User: The target is the HTH-type transcriptional repressor NsrR: MLITKEADYAIRIMRSLKDKEKHTVKDICQAEEVPESFAYKIIGKLQRAGYIIVERGVAGGCRLAVELKALTLYDVVTAVDEEPMITPCMSQSCSRNTGGDACRVHAELRKVQKVLVDALKSTTLYDLF

The starting antibody Fv is: VH: QVQLVQSGAEVKKPGASVKVSCKAFGYISLFFAMHWVRQAPGQGLEWVGWIGPKYDNTNYAQKFQGRVTMTRDTSISTAYMELSRLRSDDTAVYYCARNNHLNLHKMIWGQGTMVTVSS VL: DIQMTQSPSSVSASVGDRVTIACRASESISNELNWYQQRPGKAPQLLIYAASNLASGVPSRFSGSGSGTDFTLTINSLQPEDFATYYCQQDSSYTSTFGGGTKLEIK

Backbone model:
């Protein structure tokens, strides 16, 4: 699946922070209908990517660490998922397997992969939200 | 804490170009845009443009389209603004600014670079 | 680019006075309007974001209002440190625009 449930939830969490204010995980989950069981894992990935700041404790919460005008769908998807690949073996097959038809198939699939990646990079979160 | 340090004052003749640098110290994030704002002596603030953090995409005020080029070198945490075909009314202090990572509503400003265009 | 018209260009007022500064956008910017204060020789400082939200550390005598195209900054009970130049700034597109500024002077 090109856009997973984790990626969808990550986009929703980022949307809830568009006002640049601090929000609790509970409030984010209520506002965006994100299950708490998914939220903590996704927030951890977004924090590791540098897109949000997470503060612990009673006064804690999440807020943006980046400008949404500079952040794309590709950035969010790749922060919470493996790279969106049209086929799992895209990166390996041509170096060791064959010349001929297999290399031409992989070459064409790389073109399609590039179109996918370029489309995801063309949409900023600012335009989306 | 982040500091933005700009290159020194420049004196140029009409028709020349100027390239101002802005180096970031302290907390350095690759996810912040760099804005450029100028202020002519005794005048108001004027937004010049913006360079994005990851893909070097730029947005310029219409007034500067075709005359301004913004670039950056992430290896030395430095942004640049080049303004060409200078006129006397380009005389101003040029500031770089970016968002404060501790509060995205606030900006961190460089000290300013005076550019004087005279014949 | 969205034009920002700020009025008045200057105001002369006394400590304790109430001052109102207007800003008009050439097209709707929703609530994406900021107010900045610039003291002589200093960098601008954020007062108000998203039309009406007070930035942290800003005294409550400052308030902002408006949406769409018409916005207002109000300063209640002026203090000596409030004599500065004030700018509105639109932040609703990939480009930005400042108003022409309002210089607030002591009477």
């Amino acid at each position: 699946m090109l856009i997973t449930k984790e990626a969808d939830y990550a986009i929703r969490i980022m949307r809830s922070l568009k006002d640049k204010e601090k929000h609790t995980v509970k409030d984010i989950c209520q506002a965006e209908e994100v299950p708490e069981s998914f939220a903590y894992k996704i927030i951890g990935k977004l924090q590791r990517a540098g897109y949000i700041i997470v503060e612990r404790g009673v006064a804690g919460g999440c807020r943006l660490a980046v400008e949404l005008k500079a952040l794309t769908l590709y950035d969010v998807v790749t922060a919470v998922d493996e790279e969106p690949m049209i086929t799992p073996c895209m990166s390996q097959s041509c170096s060791r397997n064959t010349g001929g038809d297999a290399c031409r198939v992989h070459a064409e699939l790389r073109k399609v992969q590039k179109v996918l990646v370029d489309a995801l990079k063309s949409t900023t979160l600012y335009d989306l939200f | 804490q982040v500091q933005l340090v700009q290159s020194g004052a420049e004196v140029k003749k009409p028709g020349a170009s100027v390239k101002v640098s802005c180096k970031a110290f302290g907390y350095i994030s690759l996810f912040f845009a760099m804005h450029w704002v100028r202020q002519a002596p005794g005048q108001g603030l004027e937004w010049v443009g913006w360079i994005g953090p990851k893909y070097d995409n730029t947005n310029y005020a219409q007034k500067f389209q075709g005359r301004v080029t913004m670039t950056r070198d992430t290896s030395i945490s430095t942004a640049y603004m080049e303004l060409s075909r200078l006129r006397s009314d380009d005389t101003a202090v040029y500031y770089c600014a970016r968002n404060n990572h501790l509060n995205l509503h606030k900006m961190i400003w460089g000290q300013g670079t005076m550019v004087t265009v005279s014949s | 680019d969205i034009q920002m018209t700020q009025s008045p260009s200057s105001v002369s007022a006394s400590v304790g006075d109430r001052v109102t500064i207007a800003c008009r956008a050439s097209e709707s910017i929703s609530n994406e309007l900021n107010w900045y204060q610039q003291r002589p020789g200093k960098a601008p400082q954020l007062l108000i974001y998203a039309a009406s939200n007070l930035a942290s550390g800003v005294p409550s005598r400052f308030s902002g209002s408006g949406s769409g195209t018409d916005f207002t900054l109000t300063i209640n009970s002026l203090q000596p440190e409030d004599f500065a130049t004030y700018y509105c700034q639109q932040d609703s597109s990939y480009t930005s625009t400042f108003g022409g500024g309002t210089k607030l002077e002591i009477k």

How does it sit on the target?

Reply: All structures and binding outcomes here are computed, not measured. Numbering runs sequentially along each chain.

Light-chain CDR3 gathers around target Lys69, Tyr126 and Asp127. Heavy-chain CDR3 lies along target Arg63 to Glu67 and reaches Lys20 and Glu21. Heavy-chain CDR1 rests on target Tyr51, Ala65 and Val66, while heavy-chain CDR2 extends to target Asp75.

User: True or false: light-chain Glu32Ser/Asp91Ser weakens binding.

Reply: True, predicted binding is far weaker than at the start. Glu32 hydrogen-bonds to target Tyr126, and Asp91 forms a salt bridge with target Lys69. Short, neutral serines probably replace neither interaction, though the design has no reliable pose to inspect.

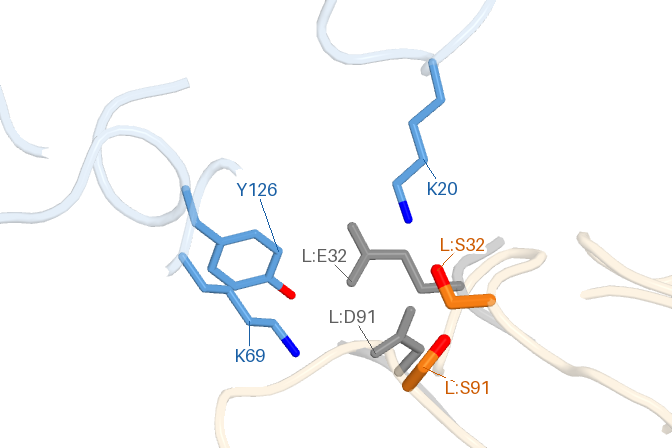
Light-chain Glu32Ser/Asp91Ser, with old side chains gray, new ones orange, and target Lys20, Lys69 and Tyr126 blue. Dashes in these pictures mark polar contacts in a single prediction; some don't hold up in repeat predictions, and the text doesn't count them.

User: Is light-chain Tyr49Leu/Asp91Tyr expected to increase affinity?

Reply: No, a large decrease is expected, and the placement becomes uncertain. Leucine cannot keep framework Tyr49's hydrogen bond to target Glu21, and tyrosine puts neutral bulk where Asp91 pairs with target Lys69. Either could be responsible.

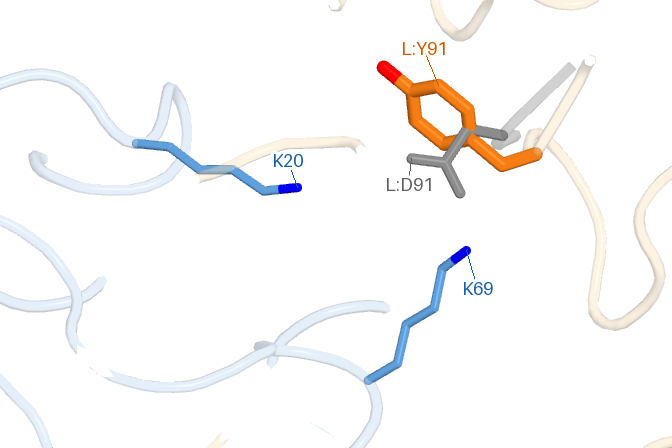
Light-chain Asp91Tyr laid onto the earlier pose, with target Lys20 and Lys69.

User: Would heavy-chain His35Phe with light-chain Ser93Arg make the binder better?

Reply: Probably not; it looks far worse. His35 only grazes target Glu67, while Ser93 makes backbone hydrogen bonds with target Lys69 and Tyr126. The larger replacements may crowd these sites, but without a dependable pose that is conjecture.

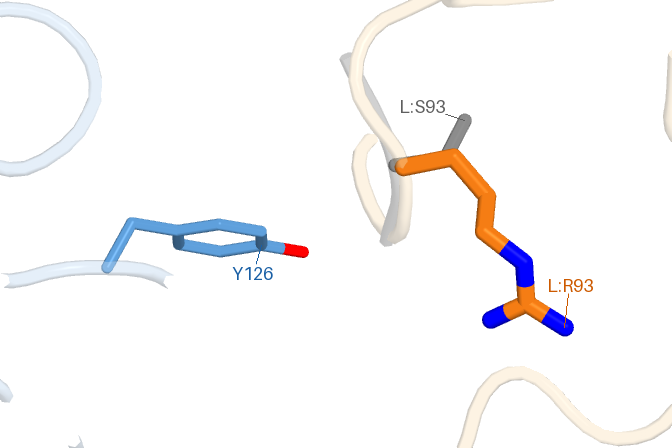
Light-chain Ser93Arg laid onto the earlier pose, with target Tyr126.

User: Is light-chain Ser93Gly/Tyr94Leu tolerated without loss of affinity?

Reply: No, predicted affinity falls, so the start remains the running best. Tyr94 lies against target Lys69, Tyr126 and Asp127 and hydrogen-bonds to Thr124 and Asp127. Leucine lacks its ring and hydroxyl, and glycine may loosen the loop. No convincing arrangement emerges.

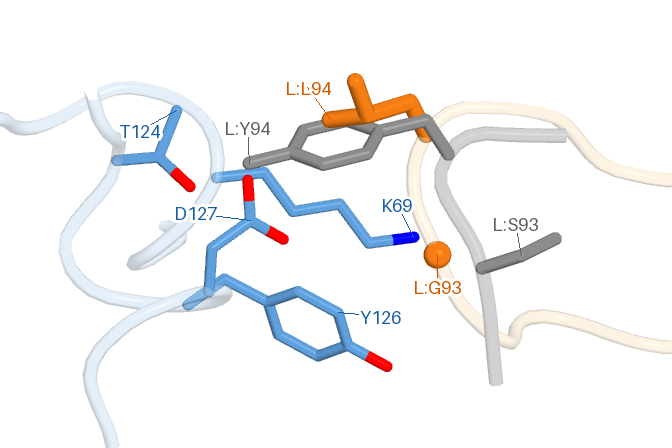
Light-chain Ser93Gly/Tyr94Leu with target Lys69, Thr124, Tyr126 and Asp127.

User: True or false: light-chain Ser96Tyr makes this a weaker binder.

Reply: False, it is predicted to bind more strongly. Ser96 has no lasting target contact, whereas tyrosine rests against target Lys69 and hydrogen-bonds to it. That plausibly suits lysine, whose hydrocarbon stem can meet a ring while its polar groups bond to a hydroxyl. This design becomes the running best.

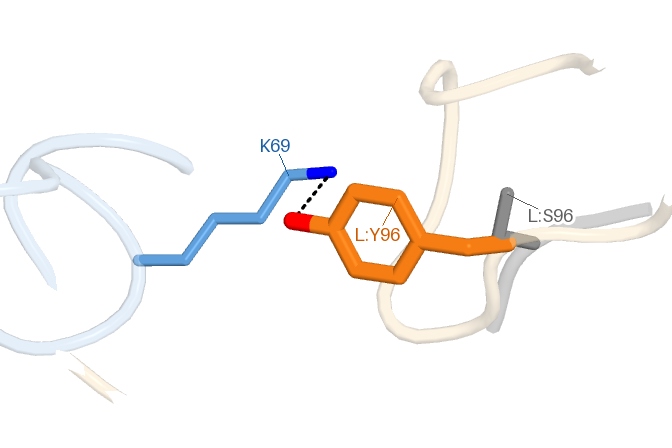
Light-chain Ser96Tyr with target Lys69.

User: Is adding heavy-chain Leu102Asp expected to increase affinity?

Reply: No, essentially no change is expected. Leu102 only brushes target Arg63 in the running best. Aspartate makes a backbone hydrogen bond there but shows no salt bridge, so its charge may add little. The mutation is not kept.

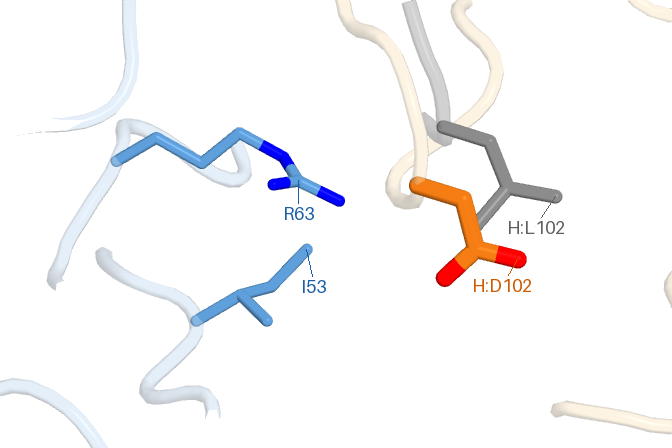
Heavy-chain Leu102Asp with target Ile53 and Arg63.

User: Would light-chain Asp91Ser/Ser92Ala improve the binder?

Reply: Probably not; it looks far worse, with no trustworthy placement. In the running best, Asp91 and Ser92 make backbone hydrogen bonds with target Lys69 and Tyr126, respectively. Losing the negative charge near the lysine, or altering the loop's shape, could explain the drop.

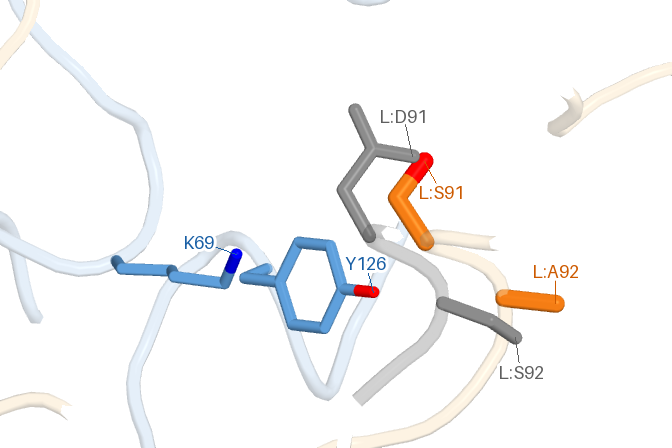
Light-chain Asp91Ser/Ser92Ala with target Lys69 and Tyr126.

User: Is light-chain Tyr94Phe tolerated?

Reply: No, much of the predicted affinity is lost, and the pose becomes unreliable. Phenylalanine keeps the ring and removes only the hydroxyl, which suggests that Tyr94's hydrogen bonds to target Thr124 and Asp127 matter greatly.

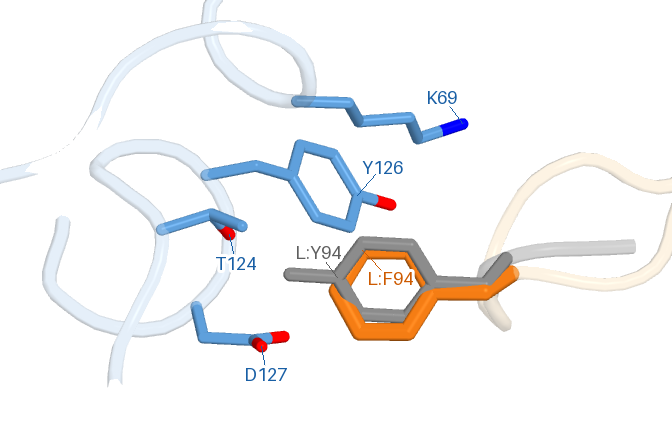
Light-chain Tyr94Phe with target Lys69, Thr124, Tyr126 and Asp127.

User: True or false: heavy-chain Tyr55Ile with light-chain Ser92Tyr weakens binding.

Reply: True, modelled binding is far weaker. Isoleucine cannot reproduce Tyr55's hydrogen bond to target Asp75, and a ring replacing Ser92 may crowd target Tyr126. The new contacts are uncertain, and neither mutation can be singled out.

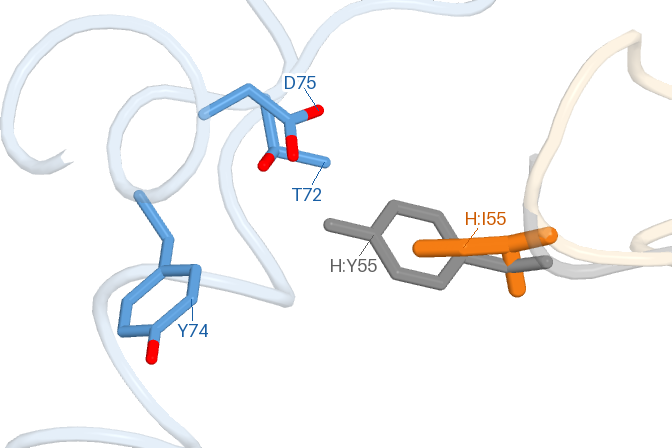
Heavy-chain Tyr55Ile laid onto the earlier pose, with target Thr72, Tyr74 and Asp75.

User: Is heavy-chain His101Trp with light-chain Tyr96Lys expected to raise affinity?

Reply: No, a large decrease is expected, without a settled pose. His101 has a backbone hydrogen bond with target Arg63, where tryptophan may fit poorly. Replacing Tyr96 removes the ring against target Lys69 and could set two positive charges side by side.

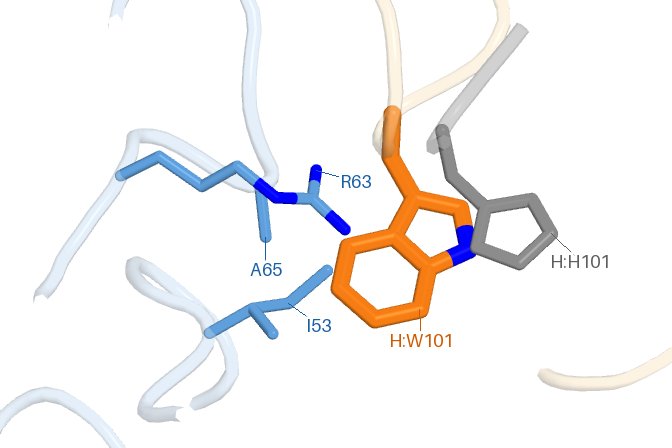
Heavy-chain His101Trp laid onto the earlier pose, with target Ile53, Arg63 and Ala65.

User: Would light-chain Tyr94Met make the binder better?

Reply: Probably not; it looks far worse and cannot be placed reliably. Methionine offers flexible hydrophobic bulk but, like leucine and phenylalanine, no hydroxyl for target Thr124 and Asp127. Packing alone seems insufficient here.

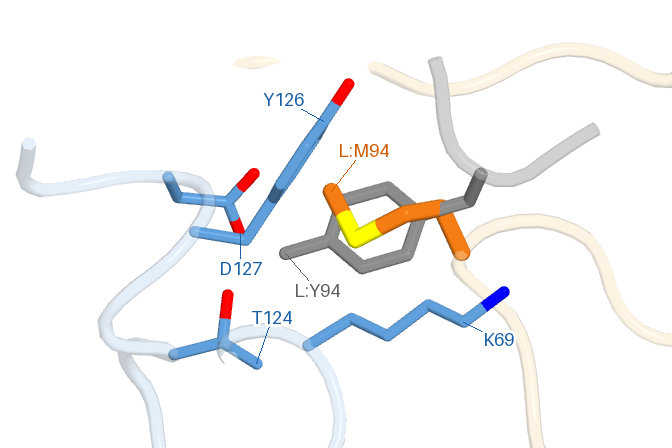
Light-chain Tyr94Met with target Lys69, Thr124, Tyr126 and Asp127.

User: Is heavy-chain Phe32Val/Ala33Leu tolerated without loss of affinity?

Reply: Yes, and predicted affinity even improves greatly. Beforehand, Phe32 rests on target Ala65 and Ala33 hardly reaches target Glu67. Now both new residues press against Glu67, and Leu33 also makes a backbone hydrogen bond with it and touches target Ala70.

Nearby, heavy-chain Phe31 gains a backbone-to-backbone hydrogen bond with target Glu67 and contact with Asp75, while heavy-chain Tyr55 reaches target Thr72. Shifting bulk from position 32 to 33 may seat the loop more closely. The pair shares the credit and joins the running best.

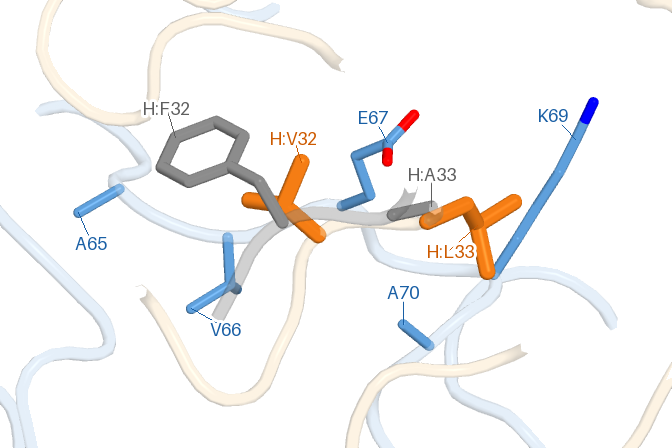
Heavy-chain Phe32Val/Ala33Leu with target Ala65, Val66, Glu67, Lys69 and Ala70.

User: True or false: heavy-chain Asp56Gly/Leu102Asp weakens binding.

Reply: False, predicted binding strengthens, and both mutations are carried forward. Position 56 has no persistent target contact before or after, and position 102 keeps its backbone hydrogen bond with target Arg63. Elsewhere, heavy-chain Asn99 gains a hydrogen bond to target Glu67, while heavy-chain Lys54 loses its salt bridge with target Asp75.

These contacts do not clearly explain the gain. Leu102Asp alone looks neutral, hinting at a role for glycine's flexibility, but that comparison uses a different background.

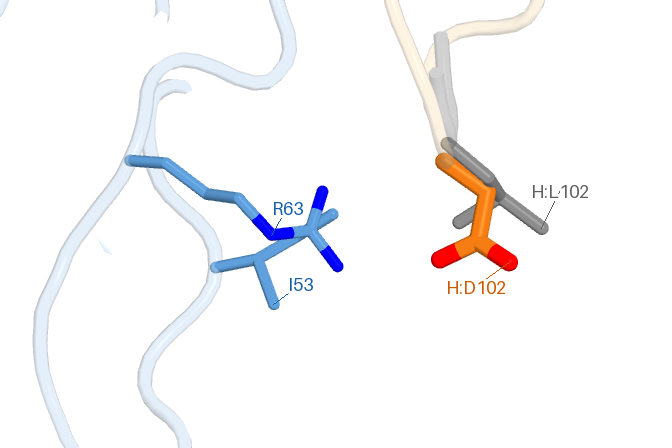
Heavy-chain Leu102Asp with target Ile53 and Arg63.

User: Is heavy-chain Tyr55Ala/His101Ile expected to increase affinity?

Reply: No, a decrease is expected, so the running best stands. Alanine gives up Tyr55's packing against target Thr72, Asp75 and Lys121, and its hydrogen bond to Asp75. Where His101 only skims the target, Ile101 contacts target Ala65 and makes a backbone hydrogen bond with Arg63. However, heavy-chain Leu104 loses touch with target Val66, and the losses apparently outweigh the gains.

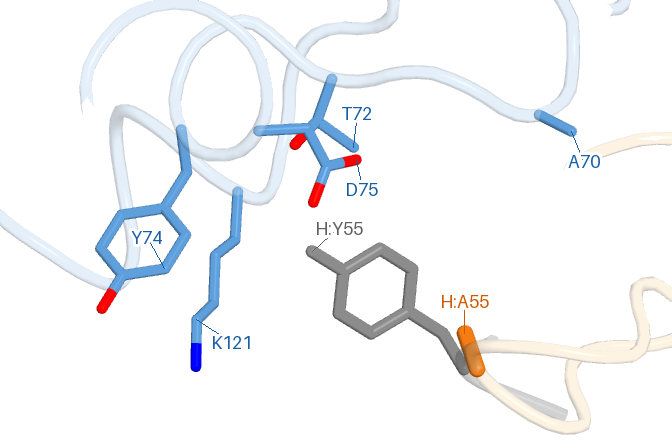
Heavy-chain Tyr55Ala with target Ala70, Thr72, Tyr74, Asp75 and Lys121.

User: Which design is best overall?

Reply: The one combining light-chain Ser96Tyr with heavy-chain Phe32Val/Ala33Leu/Asp56Gly/Leu102Asp. Its interface is confidently modelled, and its predicted binding is far better than the start's.

Its sequence is: VH: QVQLVQSGAEVKKPGASVKVSCKAFGYISLFVLMHWVRQAPGQGLEWVGWIGPKYGNTNYAQKFQGRVTMTRDTSISTAYMELSRLRSDDTAVYYCARNNHDNLHKMIWGQGTMVTVSS VL: DIQMTQSPSSVSASVGDRVTIACRASESISNELNWYQQRPGKAPQLLIYAASNLASGVPSRFSGSGSGTDFTLTINSLQPEDFATYYCQQDSSYTYTFGGGTKLEIK

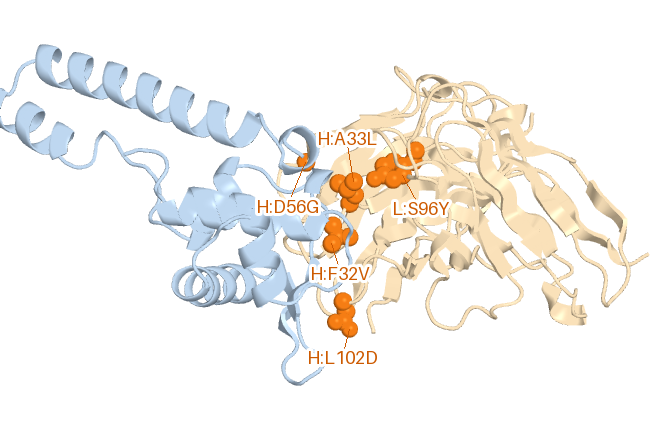
The final complex, with the target pale blue, the binder pale orange, and side chains that differ from the start as orange spheres.

User: What does this target want from a binder?

Reply: The predictions favor surrounding target Lys69 with side chains that both pack and hydrogen-bond: tyrosines at light-chain 94 and 96, with Tyr94 also bonding to target Thr124 and Asp127. They support keeping light-chain Asp91 acidic and Ser92 and Ser93 small and polar, though that evidence comes from paired mutations.

On the heavy chain, they favor Phe31 followed by aliphatic Val32 and Leu33 around target Glu67, and tyrosine at 55 against target Asp75. Heavy-chain Leu104 and His105 cover the patch around target Lys20 but are untested, while position 102 accepts leucine or aspartate.

They disfavor removing the hydroxyl at light-chain 94 and, less certainly, adding bulk at light-chain 91 to 93, putting a positive charge beside target Lys69, or shrinking heavy-chain Tyr55.